# Mutating a minibinder against cytochrome c oxidase assembly factor 6

The target is cytochrome c oxidase assembly factor 6 from Microbotryum.

Target sequence: MWPFSSSSSTSTASTSTSALPAGSPSSIPDRSARQACWDHRDAYFGCLEKNGVIVPGAEKEKGLCQNEREGYEARCAQSWVDYFNKRRLLQLRQDRMNAQQAEQLKAQGGIQR

Starting binder: SIEDEIVAALLRQIDRLADKLKKAKGGKRAILKEEIKVYMKLVLSGRVSFRDADRMMDRVEEAGLSAEEITQIFEELKAMQ

Folding the sequences together gives this model.
Amino acid sequence: MWPFSSSSSTSTASTSTSALPAGSPSSIPDRSARQACWDHRDAYFGCLEKNGVIVPGAEKEKGLCQNEREGYEARCAQSWVDYFNKRRLLQLRQDRMNAQQAEQLKAQGGIQR
Amino acid sequence: SIEDEIVAALLRQIDRLADKLKKAKGGKRAILKEEIKVYMKLVLSGRVSFRDADRMMDRVEEAGLSAEEITQIFEELKAMQ
């Protein structure tokens, strides 16, 4: 059969490699893998916003937000990254078009109080 | 706004189903999970804020949807393009 000593030592292989980022002993609370992905997503998108970047990925040429992007892409499944990047881009493009339309209405004298 | 009211109603329905899922056993869990996933796709396909989507994800994960089930939803959304 196989009553291995290695089997007995590996029977605890159900270890969480801890969903904590980078295995650092930091004081980050225990979070699910999905929650960690979301946190890193927010850090990356926050960095893009602070630097005026609209299209995720465009910041690479200037070396901006590298740590945030790497954490986000390491913690999130690719389909999640694709969805969030597309959602952000669509939302920002819509917000820009709405703001431009509102500005045009004001400029045409449609502004009352 | 009307859009905010629609999103809020969908999120309340998901919350109600999530509560039922927490109490359900056996095959009823699978049925409830599929119903929740339908509502989740409606929310994620529309104009939902990141904050509201995140709260929704927290609730369904607490109710028993796995990260794999959530990932499958995103893969299905991508395939619908």

All structures and binding effects described here are computed, and none has been measured.

## Round 1: T71K/F74L

In binder helix 4, T71 hydrogen-bonds to and rests on target W80, while F74 lies against target S79, W80 and Y83. What does T71K/F74L do?

Prediction: Computed binding goes down. K71 only grazes S79, L74 keeps just W80, and binder F50 loses target R88. Thinner coverage of the aromatic patch is a likely cause, though either mutation could be responsible.

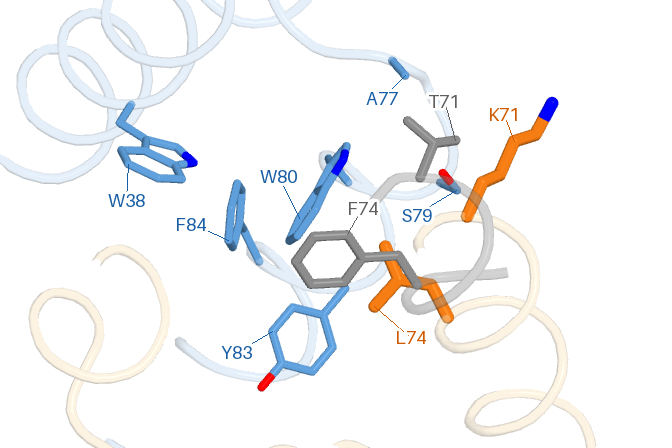
T71K/F74L near target S79, W80 and Y83, with old side chains gray, new ones orange and target residues blue. Throughout, dashed lines are the polar contacts of just the one model drawn; the text follows the consensus of the predictions, so the two can differ.

## Round 2: E75Y

Binder E75, also in helix 4, brushes target S79. How does tyrosine compare?

Prediction: The result is a predicted loss. Y75 packs on S79 and binder D58 gains a salt bridge to target R31, but binder Q81 stops packing on target K86. These contacts do not clearly explain the drop.

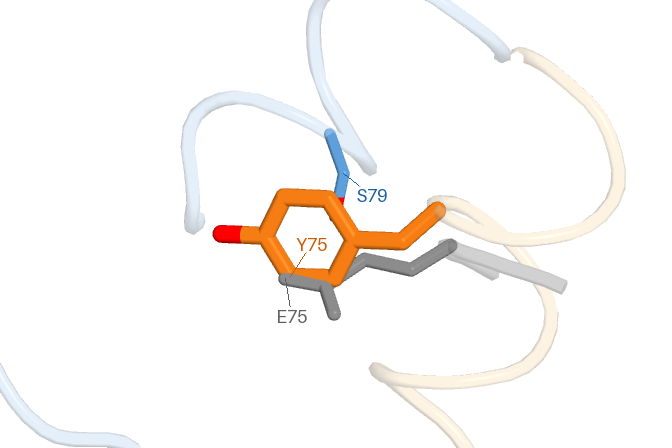
E75Y beside target S79.

## Round 3: T71F

Can the binder trade T71's hydrogen bond to target W80 for a phenylalanine ring?

Prediction: Computed binding goes up, and T71F becomes the parent, the design that subsequent mutations build on. F71 contacts target I28, P29, A77 and W80. Covering this nonpolar patch probably outweighs losing the hydrogen bond and binder F74's contact with target S79.

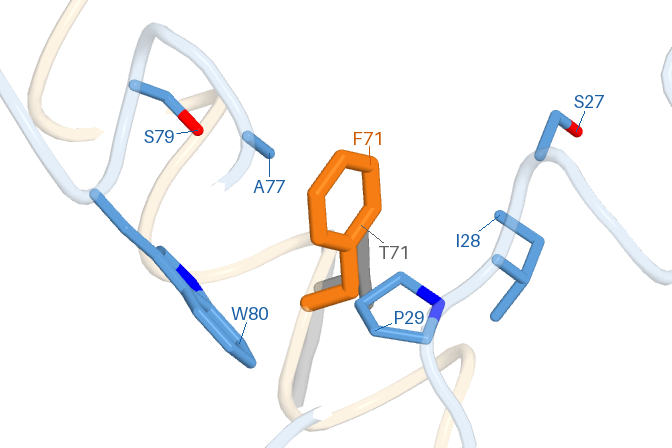
T71F by target I28, P29, A77 and W80, with the old binder laid onto the new pose.

## Round 4: V48W/D54F

Binder loop residue V48 skims target Y83 and R87. D54, in helix 3, lies on target W38 and forms a salt bridge with R41. What if both become aromatic?

Prediction: A large predicted loss follows, with no reliable binding pose. Removing the salt bridge is a plausible cause, but the pair leaves V48W's share unknown.

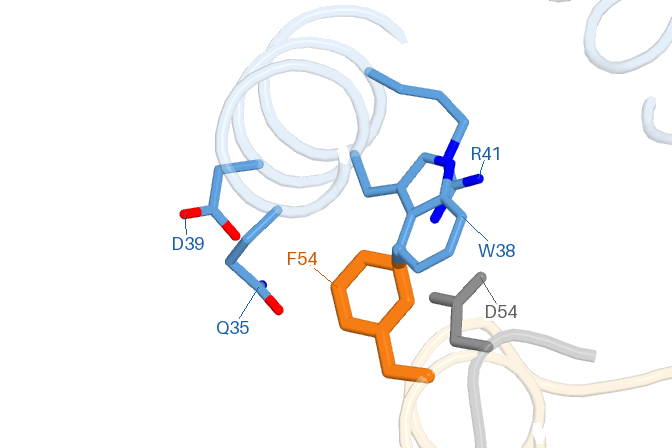
D54F near target W38 and R41.

## Round 5: E68A

In the parent, E68 of binder helix 4 rests against target I28. What happens with alanine?

Prediction: Computed binding is about the same, so the parent stays. A68 still reaches I28, suggesting that this contact needs neither length nor charge.

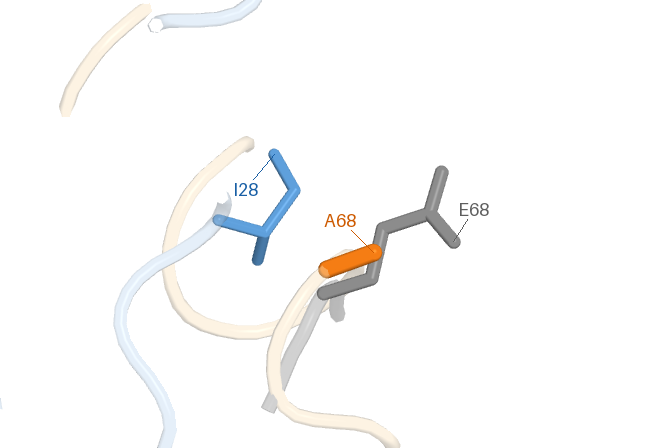
E68A beside target I28.

## Round 6: D54T

Can threonine, small and polar, stand in for binder D54 against target W38 and R41?

Prediction: Computed binding falls sharply, and the binder cannot be placed with confidence. A neutral hydroxyl presumably cannot replace the carboxylate's pairing with R41.

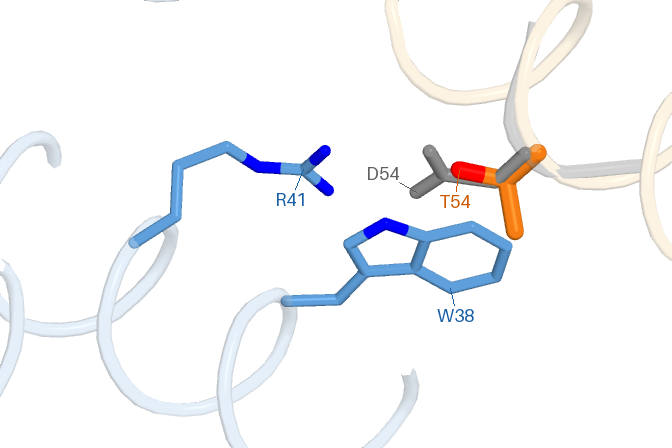
D54T near target W38 and R41, with the variant laid onto the earlier pose.

## Round 7: K22A

K22, in binder helix 1, makes no lasting contact with the target. Does changing it to alanine matter?

Prediction: There is essentially no predicted change, and the parent is kept. A22 also stays clear of the target, which probably explains the indifference.

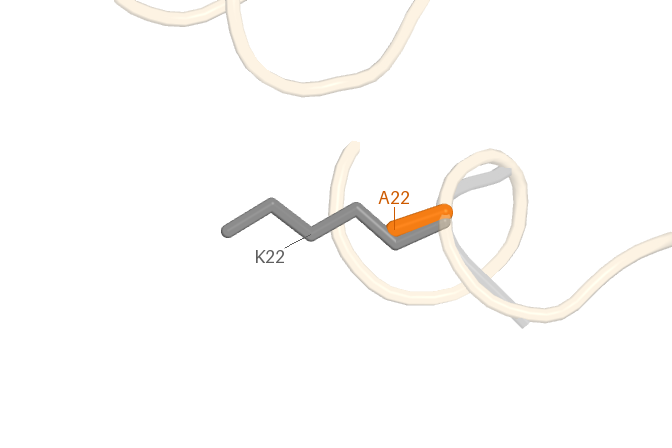
K22A, with the old binder laid onto the new pose and no target residue near enough to draw.

## Round 8: L44Y/E68L

L44, in binder helix 2, packs on target Y83 and makes a backbone hydrogen bond to it. Binder E68 touches target I28. How does L44Y/E68L fare?

Prediction: Computed binding goes far down. Both positions keep their contacts and binder M57 reaches target R34, but binder F71 loses target W80. The larger tyrosine may shift the fit, although neither mutation is isolated.

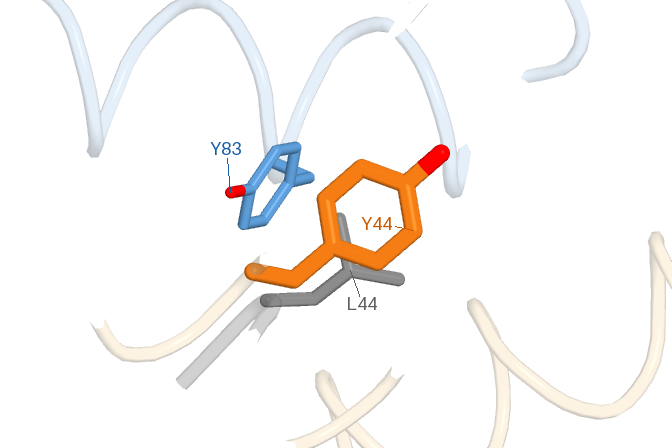
L44Y beside target Y83.

## Round 9: D58N

In the parent, D58 of binder helix 3 forms salt bridges with target R31 and R34 and lies against W38. What does the neutral amide of asparagine do here?

Prediction: It brings a predicted gain, and D58N joins T71F in the parent. N58 hydrogen-bonds to R34 and retains W38. The contacts alone do not explain the gain; perhaps an amide is easier than a charge to bury beside tryptophan.

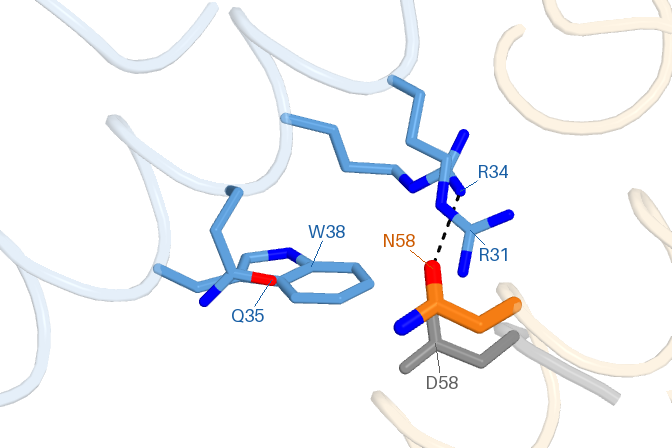
D58N among target R31, R34 and W38.

## Round 10: E61Q

Binder E61, a turn further along helix 3, packs on target R31 and forms a salt bridge with R34. What follows from an amide at this position?

Prediction: The predicted loss is large, and no dependable pose emerges. Glutamine has nearly glutamate's shape, which points to the missing negative charge.

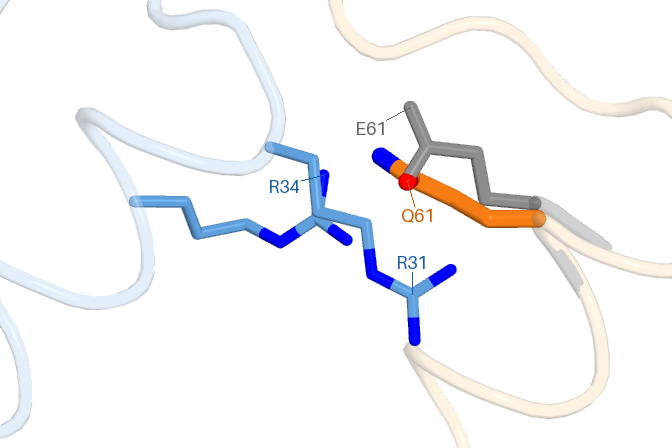
E61Q near target R31 and R34, with the variant laid onto the earlier pose.

## Round 11: E68Q

What does the same substitution do to binder E68, which leans on target I28?

Prediction: Computed binding holds roughly level, and the mutation is not carried forward. Q68 keeps I28. As with alanine, the charge seems dispensable against this nonpolar neighbor.

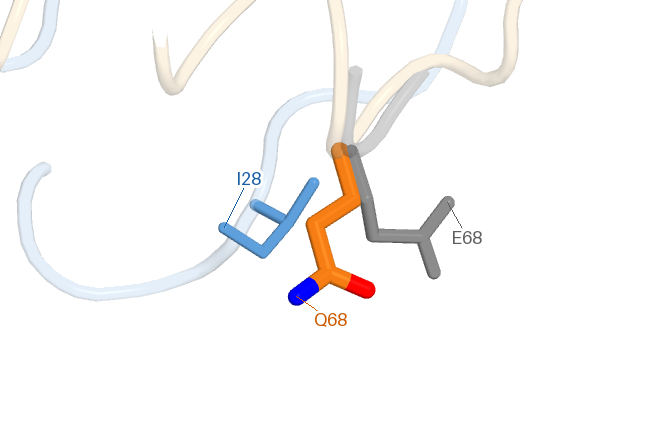
E68Q beside target I28.

## Round 12: F71W/E75D

Binder F71 covers target I28, P29, A77 and W80, and binder E75 now hydrogen-bonds to target S79. How do a larger ring and a shorter acid compare?

Prediction: Together they send computed binding down. W71 gives up I28 while adding target R34 and a backbone hydrogen bond to W80. D75 keeps its bond, and binder F74 regains S79. Tryptophan may fit the patch less well, but E75D could also contribute.

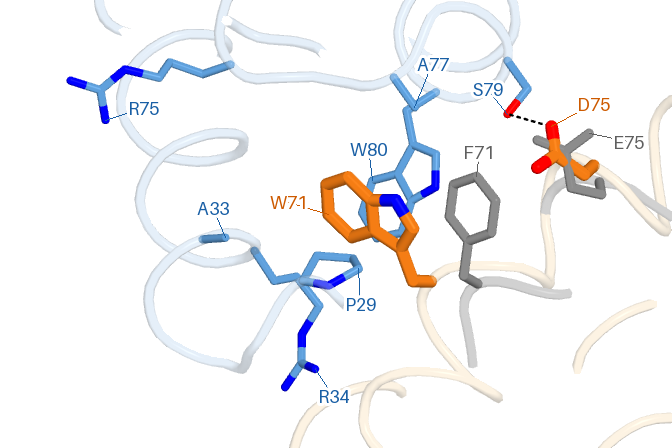
F71W/E75D near target P29, R34, A77, S79 and W80.

## Round 13: D54I

Binder D54 meets both target W38's ring and R41's charge. How does nonpolar isoleucine suit the spot?

Prediction: Computed binding drops steeply, leaving the pose uncertain. Any packing that isoleucine could offer W38 apparently cannot repay the loss of R41's charged partner.

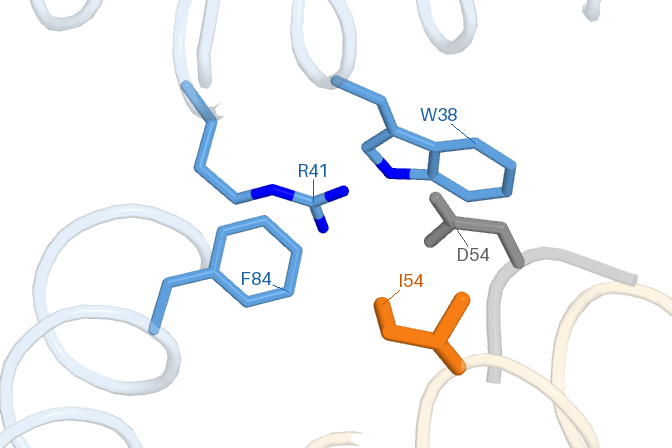
D54I near target W38, R41 and F84.

## Round 14: F50Q/R51E

In binder helix 3, F50 nestles among target R41, F45, F84, R87 and R88, while R51 has no stable target contact. What is the effect of F50Q/R51E?

Prediction: The pair gives a large predicted loss. Q50 retains only R41, and E51 remains uninvolved. Binder A67 gains target D30, but binder N58 loses target W38. Packing lost without a polar replacement may be the cause, though the charge reversal could matter too.

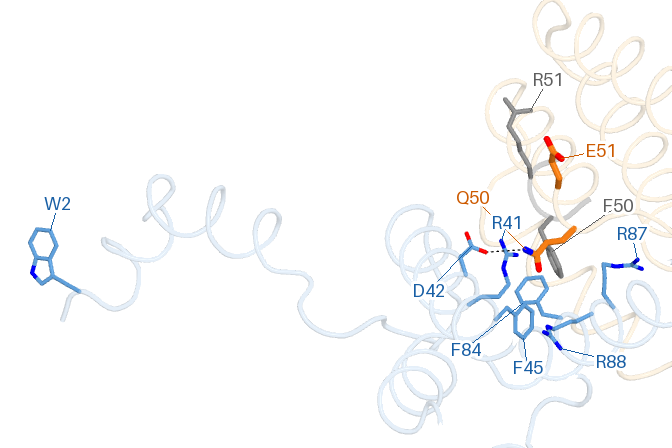
F50Q/R51E near target R41, F45, F84, R87 and R88.

## Round 15: F50Q/M57Y

Binder F50 occupies that same pocket, and M57, also in helix 3, lies against target W38 and W80. What if F50Q comes with M57Y?

Prediction: Computed binding goes down heavily. Q50 touches R41 and F84, and Y57 keeps both tryptophans. Binder L44 loses its backbone hydrogen bond to target Y83, and binder K78 slips off target S79. The bulky tyrosine may disturb how the helices sit.

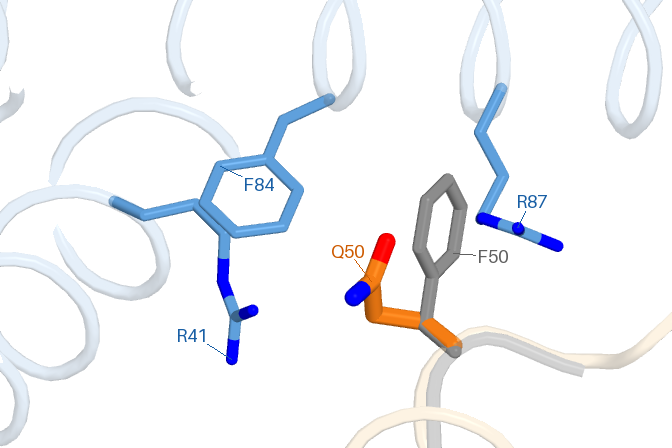
F50Q near target R41, F84 and R87, with the old binder laid onto the new pose.

## Round 16: D54L

Leucine branches at the same carbon as aspartate. Can it take binder D54's place by target W38 and R41?

Prediction: A severe predicted loss results, without a trustworthy pose. As with threonine and isoleucine, the absent charge is the likeliest reason.

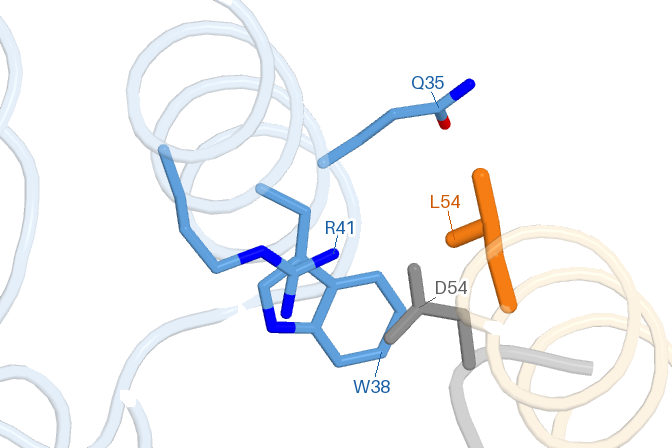
D54L near target W38 and R41.

## Round 17: E61K

Binder E61 lies on target R31 and pairs with R34. What does lysine do in its place?

Prediction: Computed binding plunges, and no convincing pose is found. Lysine removes the acid, as glutamine does, and probably adds repulsion from the arginines.

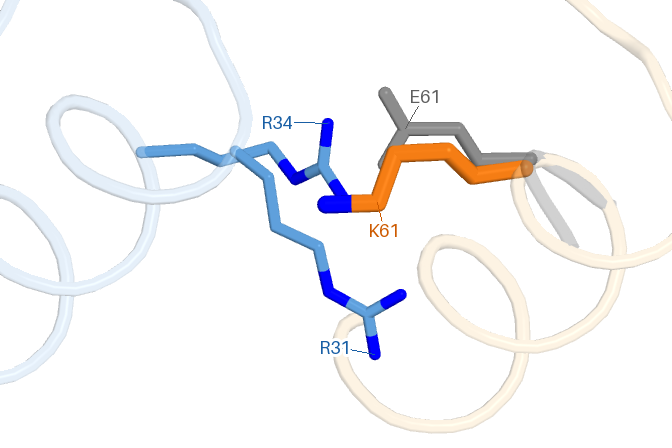
E61K near target R31 and R34, with the variant laid onto the earlier pose.

## Round 18: F50Q/M57E

The parent still has F50 in the target's R41/F45/F84/R87/R88 pocket and M57 on target W38 and W80. How does F50Q/M57E perform?

Prediction: Computed binding goes up, and both mutations enter the parent. Q50 packs on R41 and R87 and hydrogen-bonds to target D42, while E57 keeps only W38. Binder A67 gains target D30 and R31, and binder L77 leaves target Y83.

Only position 57 differs from round 15, so glutamate is favored over tyrosine alongside Q50. Its charge may suit this arginine-rich face, though it shows no salt bridge. Neither mutation is tested alone, so the gain over the old parent belongs to the pair.

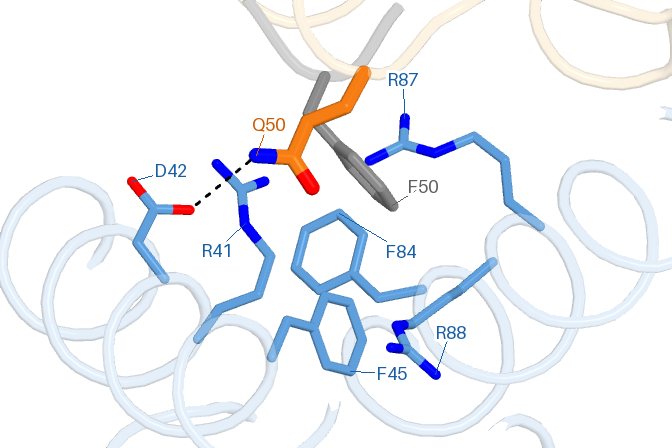
F50Q near target R41, D42 and R87.

## Round 19: R47H/E61R

Binder loop residue R47 rests on target Q94, and binder E61 engages target R31 and R34. What comes of R47H/E61R?

Prediction: The predicted loss is large, and the binder has no well-defined pose. Losing the acid at 61 probably suffices, given rounds 10 and 17; R47H's own effect is unknown.

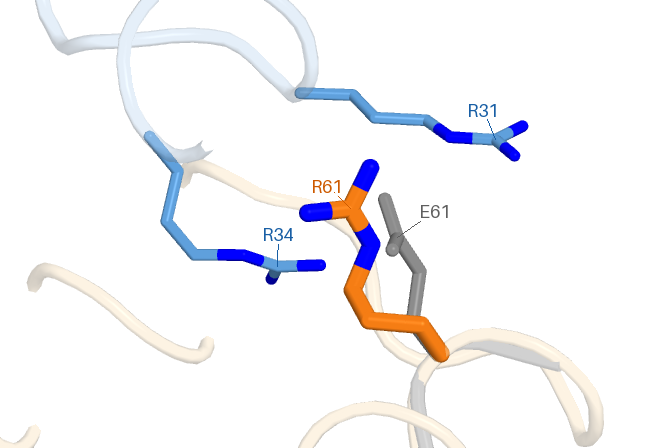
E61R near target R31 and R34, with the variant laid onto the earlier pose.

## The final design

The best design comes from round 18 and carries F50Q/M57E/D58N/T71F. Its computed binding is far above the starting binder's, with a confidently modelled interface.

Final binder: SIEDEIVAALLRQIDRLADKLKKAKGGKRAILKEEIKVYMKLVLSGRVSQRDADRMENRVEEAGLSAEEIFQIFEELKAMQ

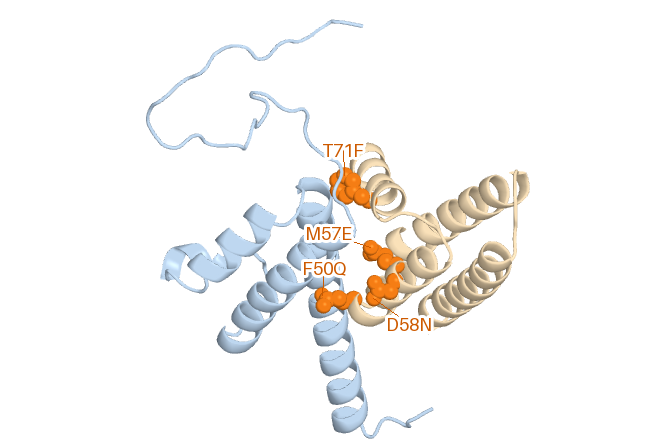
The final complex, with the target pale blue, the binder pale orange and side chains that differ from the start as orange spheres.

## What this target wants

The predictions favor acids at binder positions 54 and 61, facing target R41 and R34. Every replacement tried, whether polar, nonpolar or basic, leaves the pose unreliable. An acid is not preferred everywhere, however: asparagine does better than aspartate at 58, beside target W38.

They also favor phenylalanine at binder 71, covering target I28, P29, A77 and W80. Binder L44 and F74 pack on target Y83 and are worth keeping, although each is changed only within a pair. Binder E75 and K78 supply polar contacts to target S79 and D82, and tyrosine at 75 is disfavored.

Glutamine at binder 50 is favored together with glutamate at 57, but is best avoided with M57Y or R51E. Position 22 tolerates alanine and position 68 alanine or glutamine, with little predicted effect on binding.